A tyrosine on one strand of the target, a C39 family peptidase from Treponema, sits amid the site that this 72-residue minibinder is modelled to cover. Every structure and effect on binding described here comes from computation, not experiment.

Target sequence: MDFQDGFKCSGFSFAFVMRHWNISADGNSAYEKMPNKMRGGYVYPKGIFNFLSKNGFKVKYCRGNLNSLKNAVATGNPVIAMIKIRPDKNWLHYVPVVGYDGQNIFVAESLAELSNCNEPHYNRRIPAKEFKKLWNTAMPKMPLYANTFFTVER

Starting binder: MTNVEKLKKLIEEMLSKNPPKKLKENLEKALKLVDEGKVKEVSDDSDIVQPDIVREIHFVLQDFGKIEKYLK

The two are predicted to dock like this:
């Protein structure tokens, strides 16, 4: 997994999608090209959607529960979730979701300090109960941000 | 309040600020989807997936946020 510094997780999630189809990509350069950045550099979900679509992918911007996320992952197509970095702060972060088991959600984490394992396709295991807390990203200006994810097809 | 109820109140507040015609039309479309019950609460007991509705609503809210400081 490639690691970022700062708020470039959208670019690294895009690069993950590209590499899924064996297309060379760099998270930093992808981030620089992404549209719809807010002040401070965070890419809005609209930016990720538009950039993936511009690059020829079929993108769905979805809202669901944990089972719907797992079902999307089980198709084998890339999935990107928007979660909090910490449960007590509205610091939003994009992560590819690559798998799950009975207890955990597996993500490709671009923030090195959040990595907790070293597997071939993922570097962070998040207990499902904790994932649900991080995934609860609703905000006063965005009450439906919680439980959102992208599915990407080629 | 539920997140869908908060969304409805937020859209009504945005409309009260007389946004530009295209954005107003998109906010009215989003409100119609909410009033028709097409925007659902998420729960562990329901595997409802809401594609496109999330896109149509969230993108409109983001567009409003970009111009909010110029409305008054």
């Amino acid at each position: 997994m490639d690691f970022q510094d700062g708020f470039k997780c959208s670019g690294f999630s895009f690069a993950f999608v590209m590499r899924h189809w064996n297309i060379s990509a760099d998270g930093n350069s992808a981030y620089e090209k992404m549209p719809n950045k807010m002040r401070g550099g965070y890419v809005y979900p609209k930016g990720i959607f538009n950039f993936l679509s511009k690059n020829g992918f079929k993108v769905k911007y979805c809202r669901g529960n944990l089972n719907s996320l797992k079902n999307a992952v089980a198709t084998g197509n890339p999935v990107i979730a928007m979660i909090k970095i910490r449960p007590d702060k509205n610091w939003l972060h994009y992560v590819p979701v690559v798998g799950y088991d009975g207890q955990n959600i597996f993500v490709a984490e671009s923030l090195a300090e959040l990595s907790n394992c070293n597997e071939p396709h993922y570097n962070r295991r998040i207990p499902a109960k904790e994932f649900k807390k991080l995934w609860n990203t609703a905000m006063p200006k965005m009450p439906l941000y919680a439980n959102t994810f992208f599915t990407v097809e080629r | 309040m539920t997140n869908v109820e908060k969304l409805k109140k937020l859209i009504e507040e945005m409309l009260s600020k007389n946004p530009p015609k295209k954005l107003k039309e998109n906010l009215e479309k989003a409100l119609k989807l909410v009033d028709e019950g097409k925007v659902k609460e998420v729960s562990d007991d329901s595997d409802i997936v809401q594609p496109d509705i999330v896109r149509e609503i969230h993108f409109v809210l983001q567009d409003f946020g970009k111009i909010e400081k110029y409305l008054k």

Each mutant is built on and compared with the current lead, initially the starting binder. Swaps are always in the binder, and the residues they touch are the target's.

Q: Binder Gly65, in helix 3, has no steady target contact. If we swap in Gly65Ala, does the predicted hold change?

A: Yes, it holds far better in the model, and this mutant becomes the current lead. Alanine only grazes Tyr44 and Met142, while binder Lys66 settles against Tyr44. Binder Arg55 loses Tyr61, and binder Phe59 loses Pro45. Alanine favors a helix more than glycine does, so the gain may come from steadying helix 3.

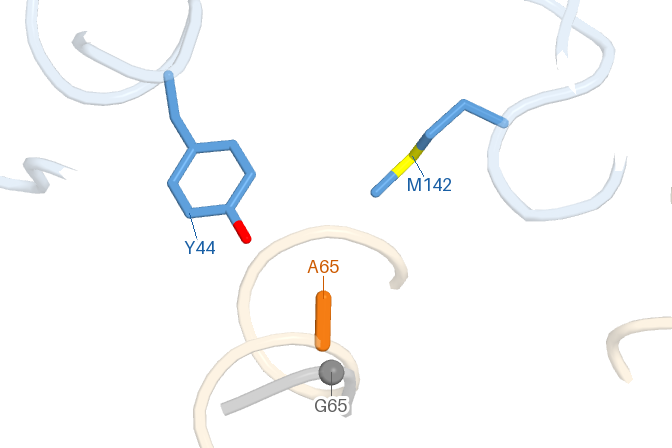
Gly65Ala near target Tyr44 and Met142, with the old side chain gray, the new one orange and target residues blue. Dashes in these pictures mark polar contacts in a single prediction; the text goes by what most predictions agree on, which may be fewer bonds.

Q: Loop residue Asp47 hydrogen-bonds to Asn65 and Asn67 and, through its backbone, to Ser68. Arg55, in helix 3, rests on Phe49. Is Asp47Glu with Arg55Leu predicted to be better, worse or a tie?

A: Far worse. Leucine still meets Phe49, but glutamate merely brushes Asn65, Asn67, Ser68 and Asn71. Its extra length may spoil the hydrogen bonds, though either swap could be responsible.

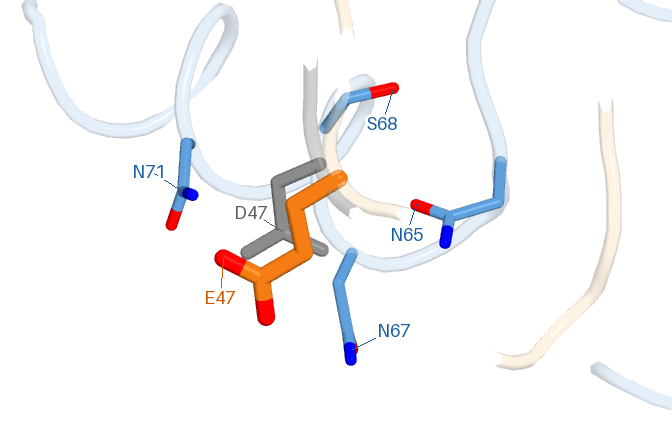
Asp47Glu beside target Asn65, Asn67, Ser68 and Asn71.

Q: Lys6, in helix 1, lies against Pro143. Can I order Lys6Arg without worrying about predicted binding?

A: No, binding is predicted to drop. Arginine keeps the Pro143 contact. Elsewhere, binder Val54 loses Tyr61, binder Arg55 gains it, and binder Gln62 reaches Met142. These shifts do not clearly explain the loss.

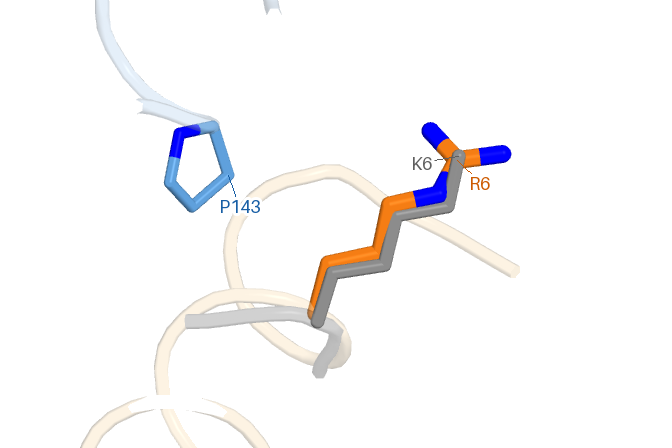
Lys6Arg beside target Pro143.

Q: In helix 3, Phe59 touches Lys46, Phe49 and Tyr61, while Gln62 touches Tyr44 and Pro45 and hydrogen-bonds to the Lys46 backbone. Could Phe59Met with Gln62Tyr boost predicted affinity?

A: No, it stays about level, and the current lead stands. Methionine keeps only Lys46, and tyrosine lies against Tyr44 and Lys46 without the hydrogen bond. Binder Asn3 and His58 lose hydrogen bonds to the target backbone, while binder Ile57 gains Leu144. The new packing may offset the losses.

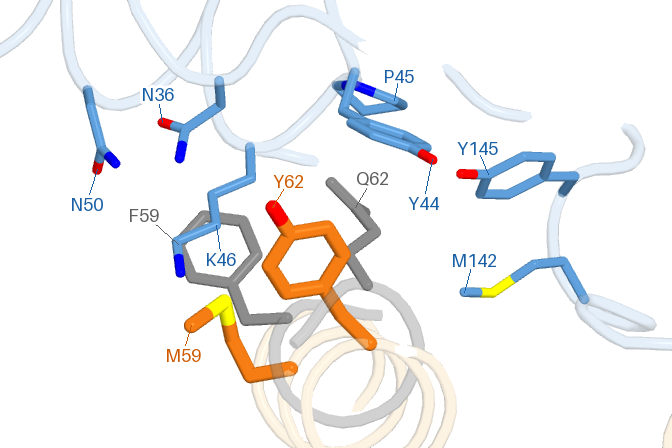
Phe59Met and Gln62Tyr near target Tyr44, Pro45, Lys46 and Tyr145.

Q: Arg55 rests on Phe49. Would Arg55Gln alone tighten or loosen the modelled grip?

A: Loosen it greatly. Glutamine touches both Phe49 and Tyr61, so lost contact is not the explanation. Arginine's positive charge may matter, perhaps through attraction to the aromatic ring.

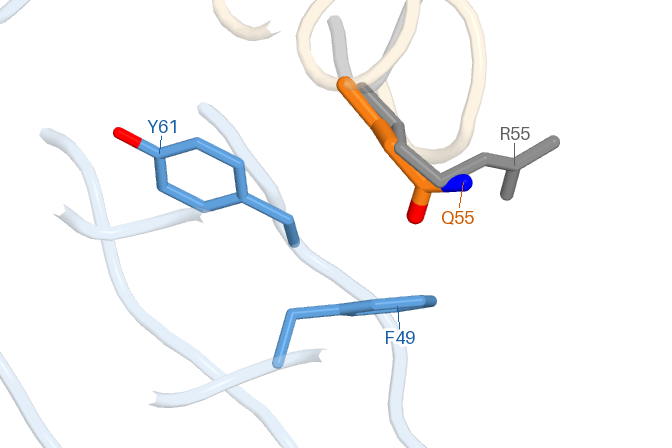
Arg55Gln beside target Phe49 and Tyr61.

Q: Loop residue Asp44 forms a salt bridge with Lys132. His58, in helix 3, nestles among Tyr61, Leu144 and Tyr145, hydrogen-bonding to Tyr61 and the Leu144 backbone. If we swap in Asp44Ser and His58Phe, does the predicted hold change?

A: Yes, it is far weaker, and the binder cannot be placed reliably. Serine lacks the charge for the salt bridge, and phenylalanine's ring cannot make histidine's hydrogen bonds. Either loss could matter.

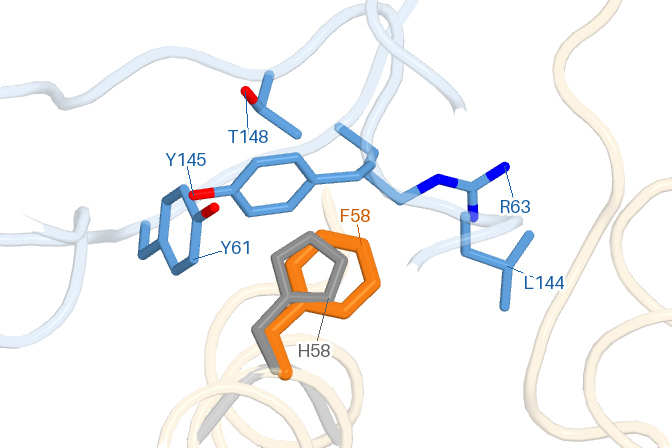
His58Phe among target Tyr61, Leu144 and Tyr145.

Q: Pro51, early in helix 3, touches Lys60. How would you tag the prediction for Pro51Ile: better, worse or tie?

A: Far worse, with no trustworthy arrangement of the complex. Proline's ring restricts the backbone and may set the start of the helix in a way isoleucine cannot.

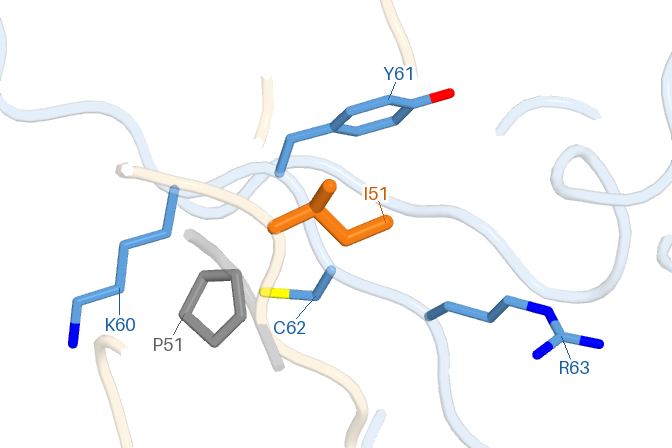
Pro51Ile near target Lys60, Tyr61, Cys62 and Arg63.

Q: Gln62 meets Tyr44 and Pro45 and hydrogen-bonds to the Lys46 backbone. Can I order Gln62Lys without risking predicted binding?

A: No, it falls sharply, and the model finds no convincing docking. A positive charge may be unwelcome so near target Lys46.

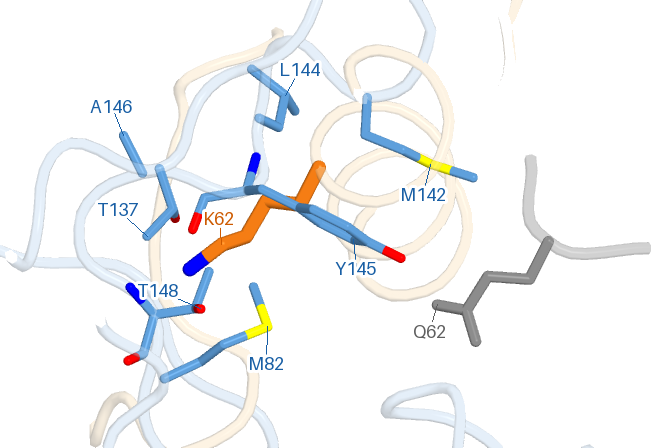
Gln62Lys, laid onto the current lead's pose, with target Met142, Leu144 and Tyr145.

Q: Val4, in helix 1, just skims Leu144. Could Val4Phe boost predicted affinity?

A: No, it greatly reduces it. Phenylalanine does settle onto Leu144, and binder Phe59 and Gln62 pick up Pro45 and Met142, respectively. The contacts leave the drop unexplained, a reminder that added packing need not help.

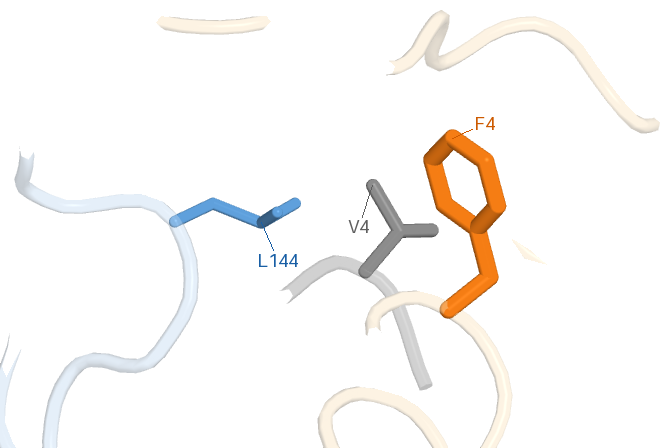
Val4Phe beside target Leu144.

Q: Leu61, in helix 3, leans on Met142. Would Leu61Trp tighten or loosen the modelled grip?

A: Loosen it, by a lot. Tryptophan keeps Met142, reaches Lys141 and hydrogen-bonds to that residue's backbone. These contacts look favorable, so any reason is a guess: the large ring may strain the fit against this target loop.

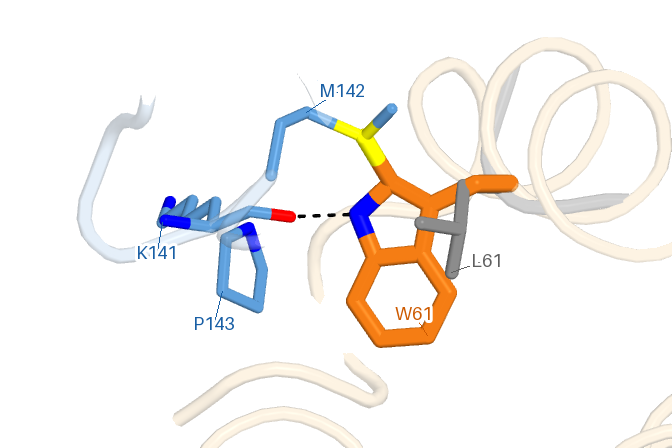
Leu61Trp beside target Lys141, Met142 and Pro143.

Q: Asp47 bonds to Asn65, Asn67 and Ser68, and Arg55 lies on Phe49. If we swap in Asp47Glu and Arg55Tyr, does the predicted hold change?

A: Yes, it loses much of its hold. Tyrosine retains Phe49, but glutamate has only a faint contact with Ser68. The missing hydrogen bonds and the missing positive charge are both plausible causes.

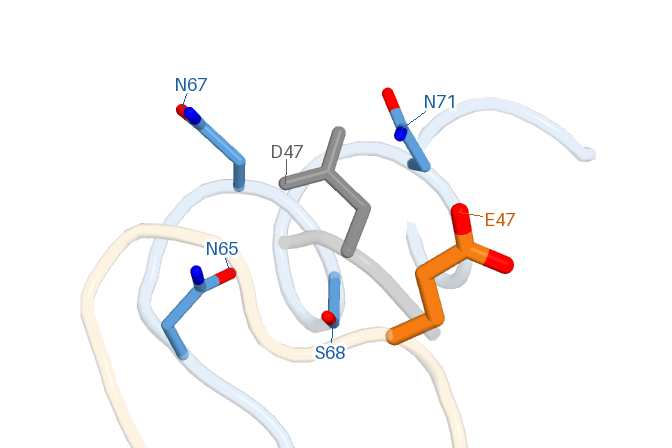
Asp47Glu near target Asn65, Asn67, Ser68 and Asn71.

Q: Asp63, in helix 3, forms a salt bridge with Lys46. Is Asp63Gln predicted to be better, worse or a tie?

A: Far worse, and the binder's placement becomes uncertain. Neutral glutamine cannot form a salt bridge, which suggests that this charge pair helps anchor the helix.

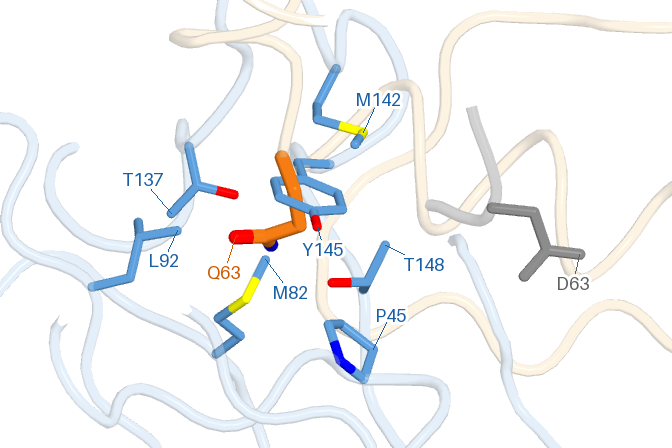
Asp63Gln, laid onto the current lead's pose, with target Pro45, Met142 and Tyr145.

Q: Arg55 touches Phe49, and Gln62 touches Tyr44, Pro45 and the Lys46 backbone. Can I order Arg55Glu with Gln62Asn without worrying about predicted binding?

A: No, a large drop is expected. Glu55 keeps Phe49 and adds Tyr61, including a hydrogen bond to its backbone. Asn62 lies against Tyr44 and Lys46, trading the Lys46 backbone bond for a bond to Tyr145. The result fits a need for arginine at 55, although asparagine may share the blame.

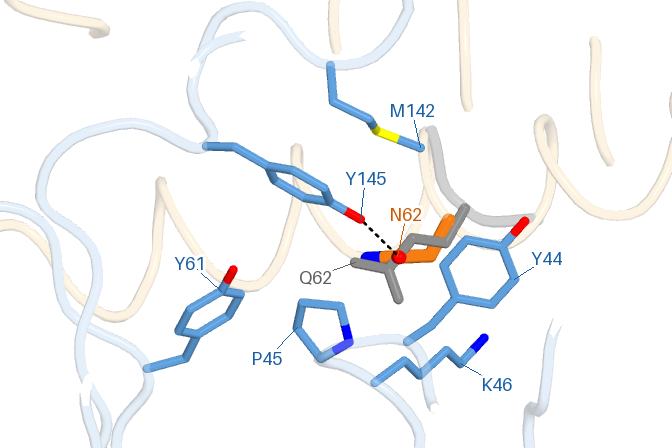
Gln62Asn among target Tyr44, Pro45, Lys46 and Tyr145.

Q: Gln62 sits against Tyr44 and Pro45, bonded to the Lys46 backbone. Could Gln62Glu boost predicted affinity?

A: Yes, it improves, and this mutant becomes the current lead, carrying Gly65Ala with it. Glutamate keeps the backbone bond, lies against Tyr44 and Lys46, and adds a hydrogen bond to Tyr145. It has glutamine's reach plus a negative charge, which probably suits the neighborhood of target Lys46 and agrees with lysine's poor showing here.

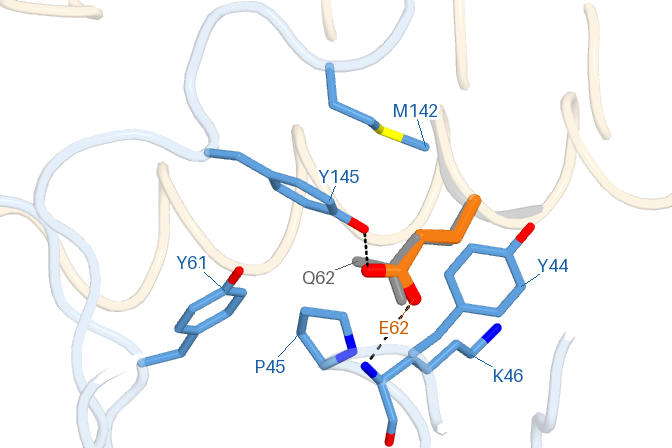
Gln62Glu among target Tyr44, Pro45, Lys46 and Tyr145.

Q: In the binder's loop, the Ser46 backbone hydrogen-bonds to Asn65, and Asp47 bonds to Asn65 and Asn67. Would Ser46Glu with Asp47Glu tighten or loosen the modelled grip?

A: Loosen it greatly. Glu46 preserves the backbone bond. Glu47 still touches Asn67 but hydrogen-bonds to Asn71 in place of its former partners, and binder Pro51 loses Lys60. Glutamate again seems too long for position 47, though that swap is never tested alone.

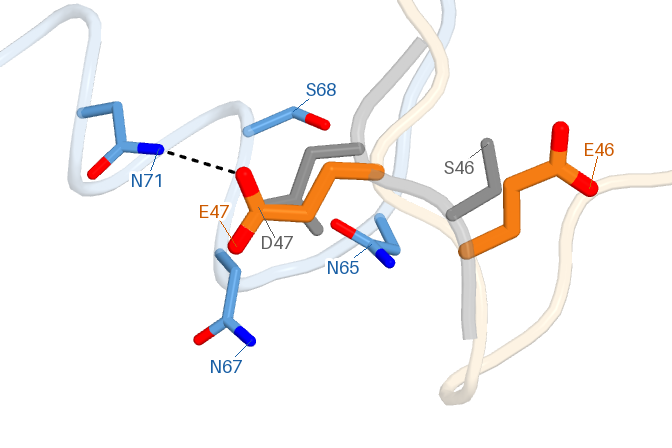
Ser46Glu and Asp47Glu near target Asn65, Asn67, Ser68 and Asn71.

Q: Loop residues Ser43 and Ser46 both hydrogen-bond to Asn65 through their backbones. If we swap in Ser43Thr and Ser46Lys, does the predicted hold change?

A: Yes, it is far weaker. Both backbone bonds survive, so the contacts offer no explanation. The small serines may help the loop keep its shape.

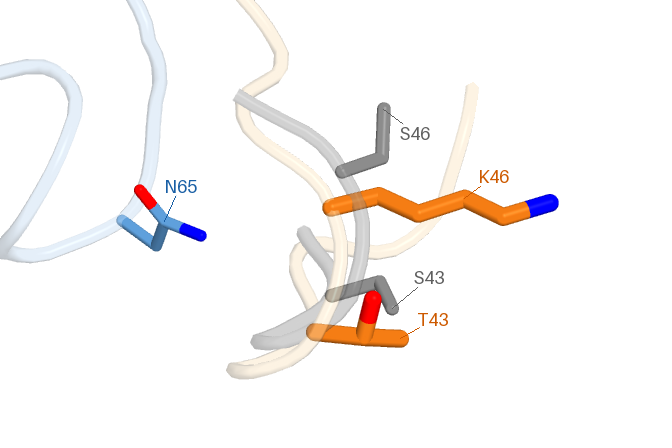
Ser43Thr and Ser46Lys near target Asn65.

Q: Take just Ser43, with its backbone bond to Asn65. How would you tag the prediction for Ser43Thr: better, worse or tie?

A: Worse, though less so than the pair, implying that Ser46Lys adds its own cost. Threonine keeps the bond, but binder Asp47 loses Asn67 and binder Val54 loses Tyr61. Binder Gln50 gains a backbone bond to Arg63, and binder Arg55 gains Tyr61. The branched side chain may nudge the loop out of position.

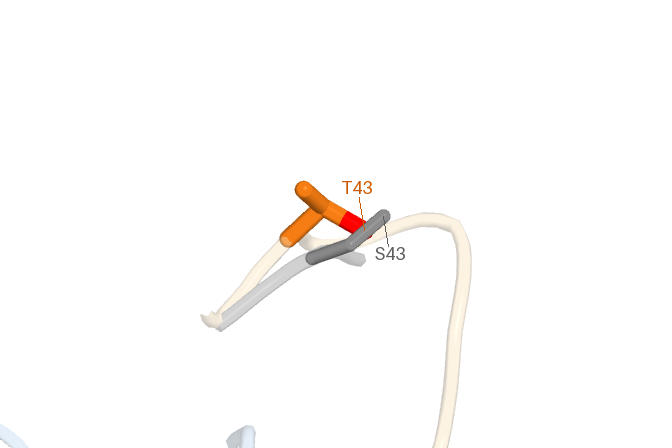
Ser43Thr, with no target residue close enough to be drawn.

Q: Leu10, in helix 1, touches Lys141 and Pro143. Can I order Leu10Phe without risking predicted binding?

A: No, it drops steeply. Phenylalanine keeps Lys141 but loses Pro143, and binder Pro51 loses Lys60. Binder Lys17 no longer sits near the like-charged Lys141, but any relief is insufficient. The rigid ring probably fits this loop less well than leucine.

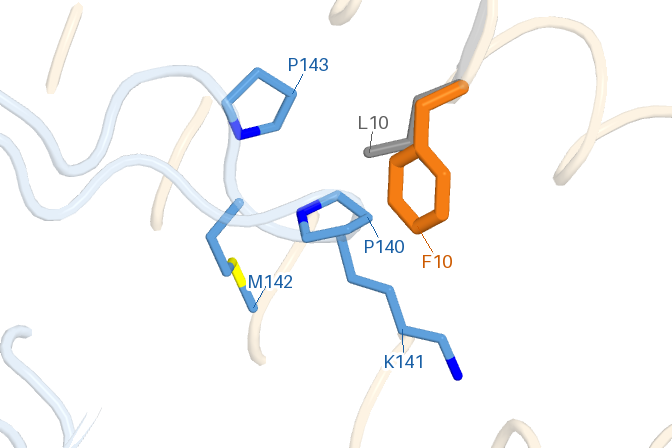
Leu10Phe beside target Pro140, Lys141, Met142 and Pro143.

Q: In helix 3, Val54 touches Tyr61 and Arg63. His58 sits among Tyr61, Leu144 and Tyr145, hydrogen-bonding to Tyr61 and the Leu144 backbone. Could Val54Ile with His58Asn boost predicted affinity?

A: Yes, it improves, and this mutant becomes the current lead. Both new residues keep their predecessors' contacts, hydrogen bonds included. Binder Phe59 regains Pro45, and binder Glu62 now presses against Met142 and Tyr145. The smaller asparagine may let the helix sit closer, or isoleucine may fill its space better, but neither is tested alone.

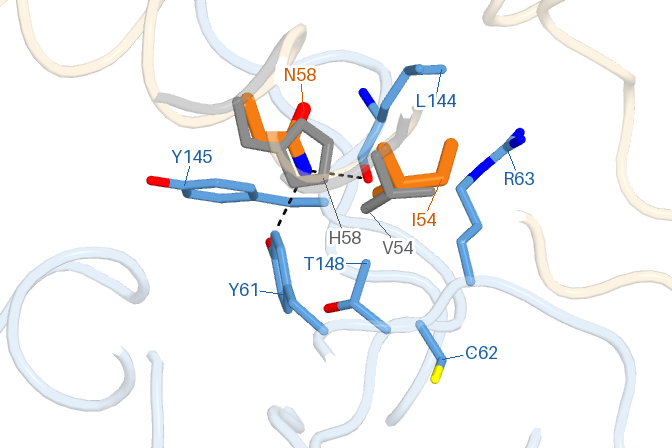
Val54Ile and His58Asn near target Tyr61, Arg63, Leu144 and Tyr145.

That mutant is the best design overall. It carries Val54Ile, His58Asn, Gln62Glu and Gly65Ala, has a confidently modelled interface, and is predicted to bind far better than the starting binder.

Final binder: MTNVEKLKKLIEEMLSKNPPKKLKENLEKALKLVDEGKVKEVSDDSDIVQPDIIREINFVLEDFAKIEKYLK

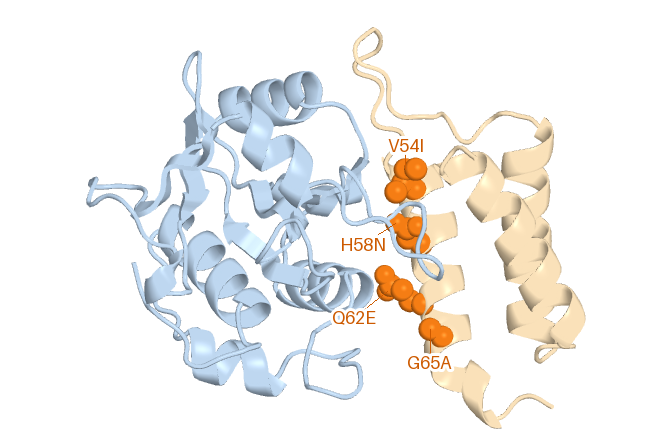
The final complex, with the target pale blue, the binder pale orange and side chains that differ from the start as orange spheres.

The predictions favor a binder whose helix 3 carries the center of the interface, with alanine rather than glycine at 65 and proline at 51. Near target Lys46 they favor negative charge, from binder Glu62 and Asp63. Against target Phe49 and Tyr61, the best design places Ile54, Arg55 and Phe59. At 58 it has a compact polar side chain that hydrogen-bonds to target Tyr61 and the Leu144 backbone.

On one flank, target Asn65 and Asn67 appear to want the short polar side chains of the binder's loop: Ser43, Ser46 and Asp47. On the other, the target loop from Lys141 to Leu144 does best with binder Val4, Lys6, Leu10 and Leu61.

The predictions argue against bulky aromatics at binder positions 4, 10 and 61, lysine at 62, losing the charge at 55 or 63, and enlarging the loop residues, even when a swap adds contacts.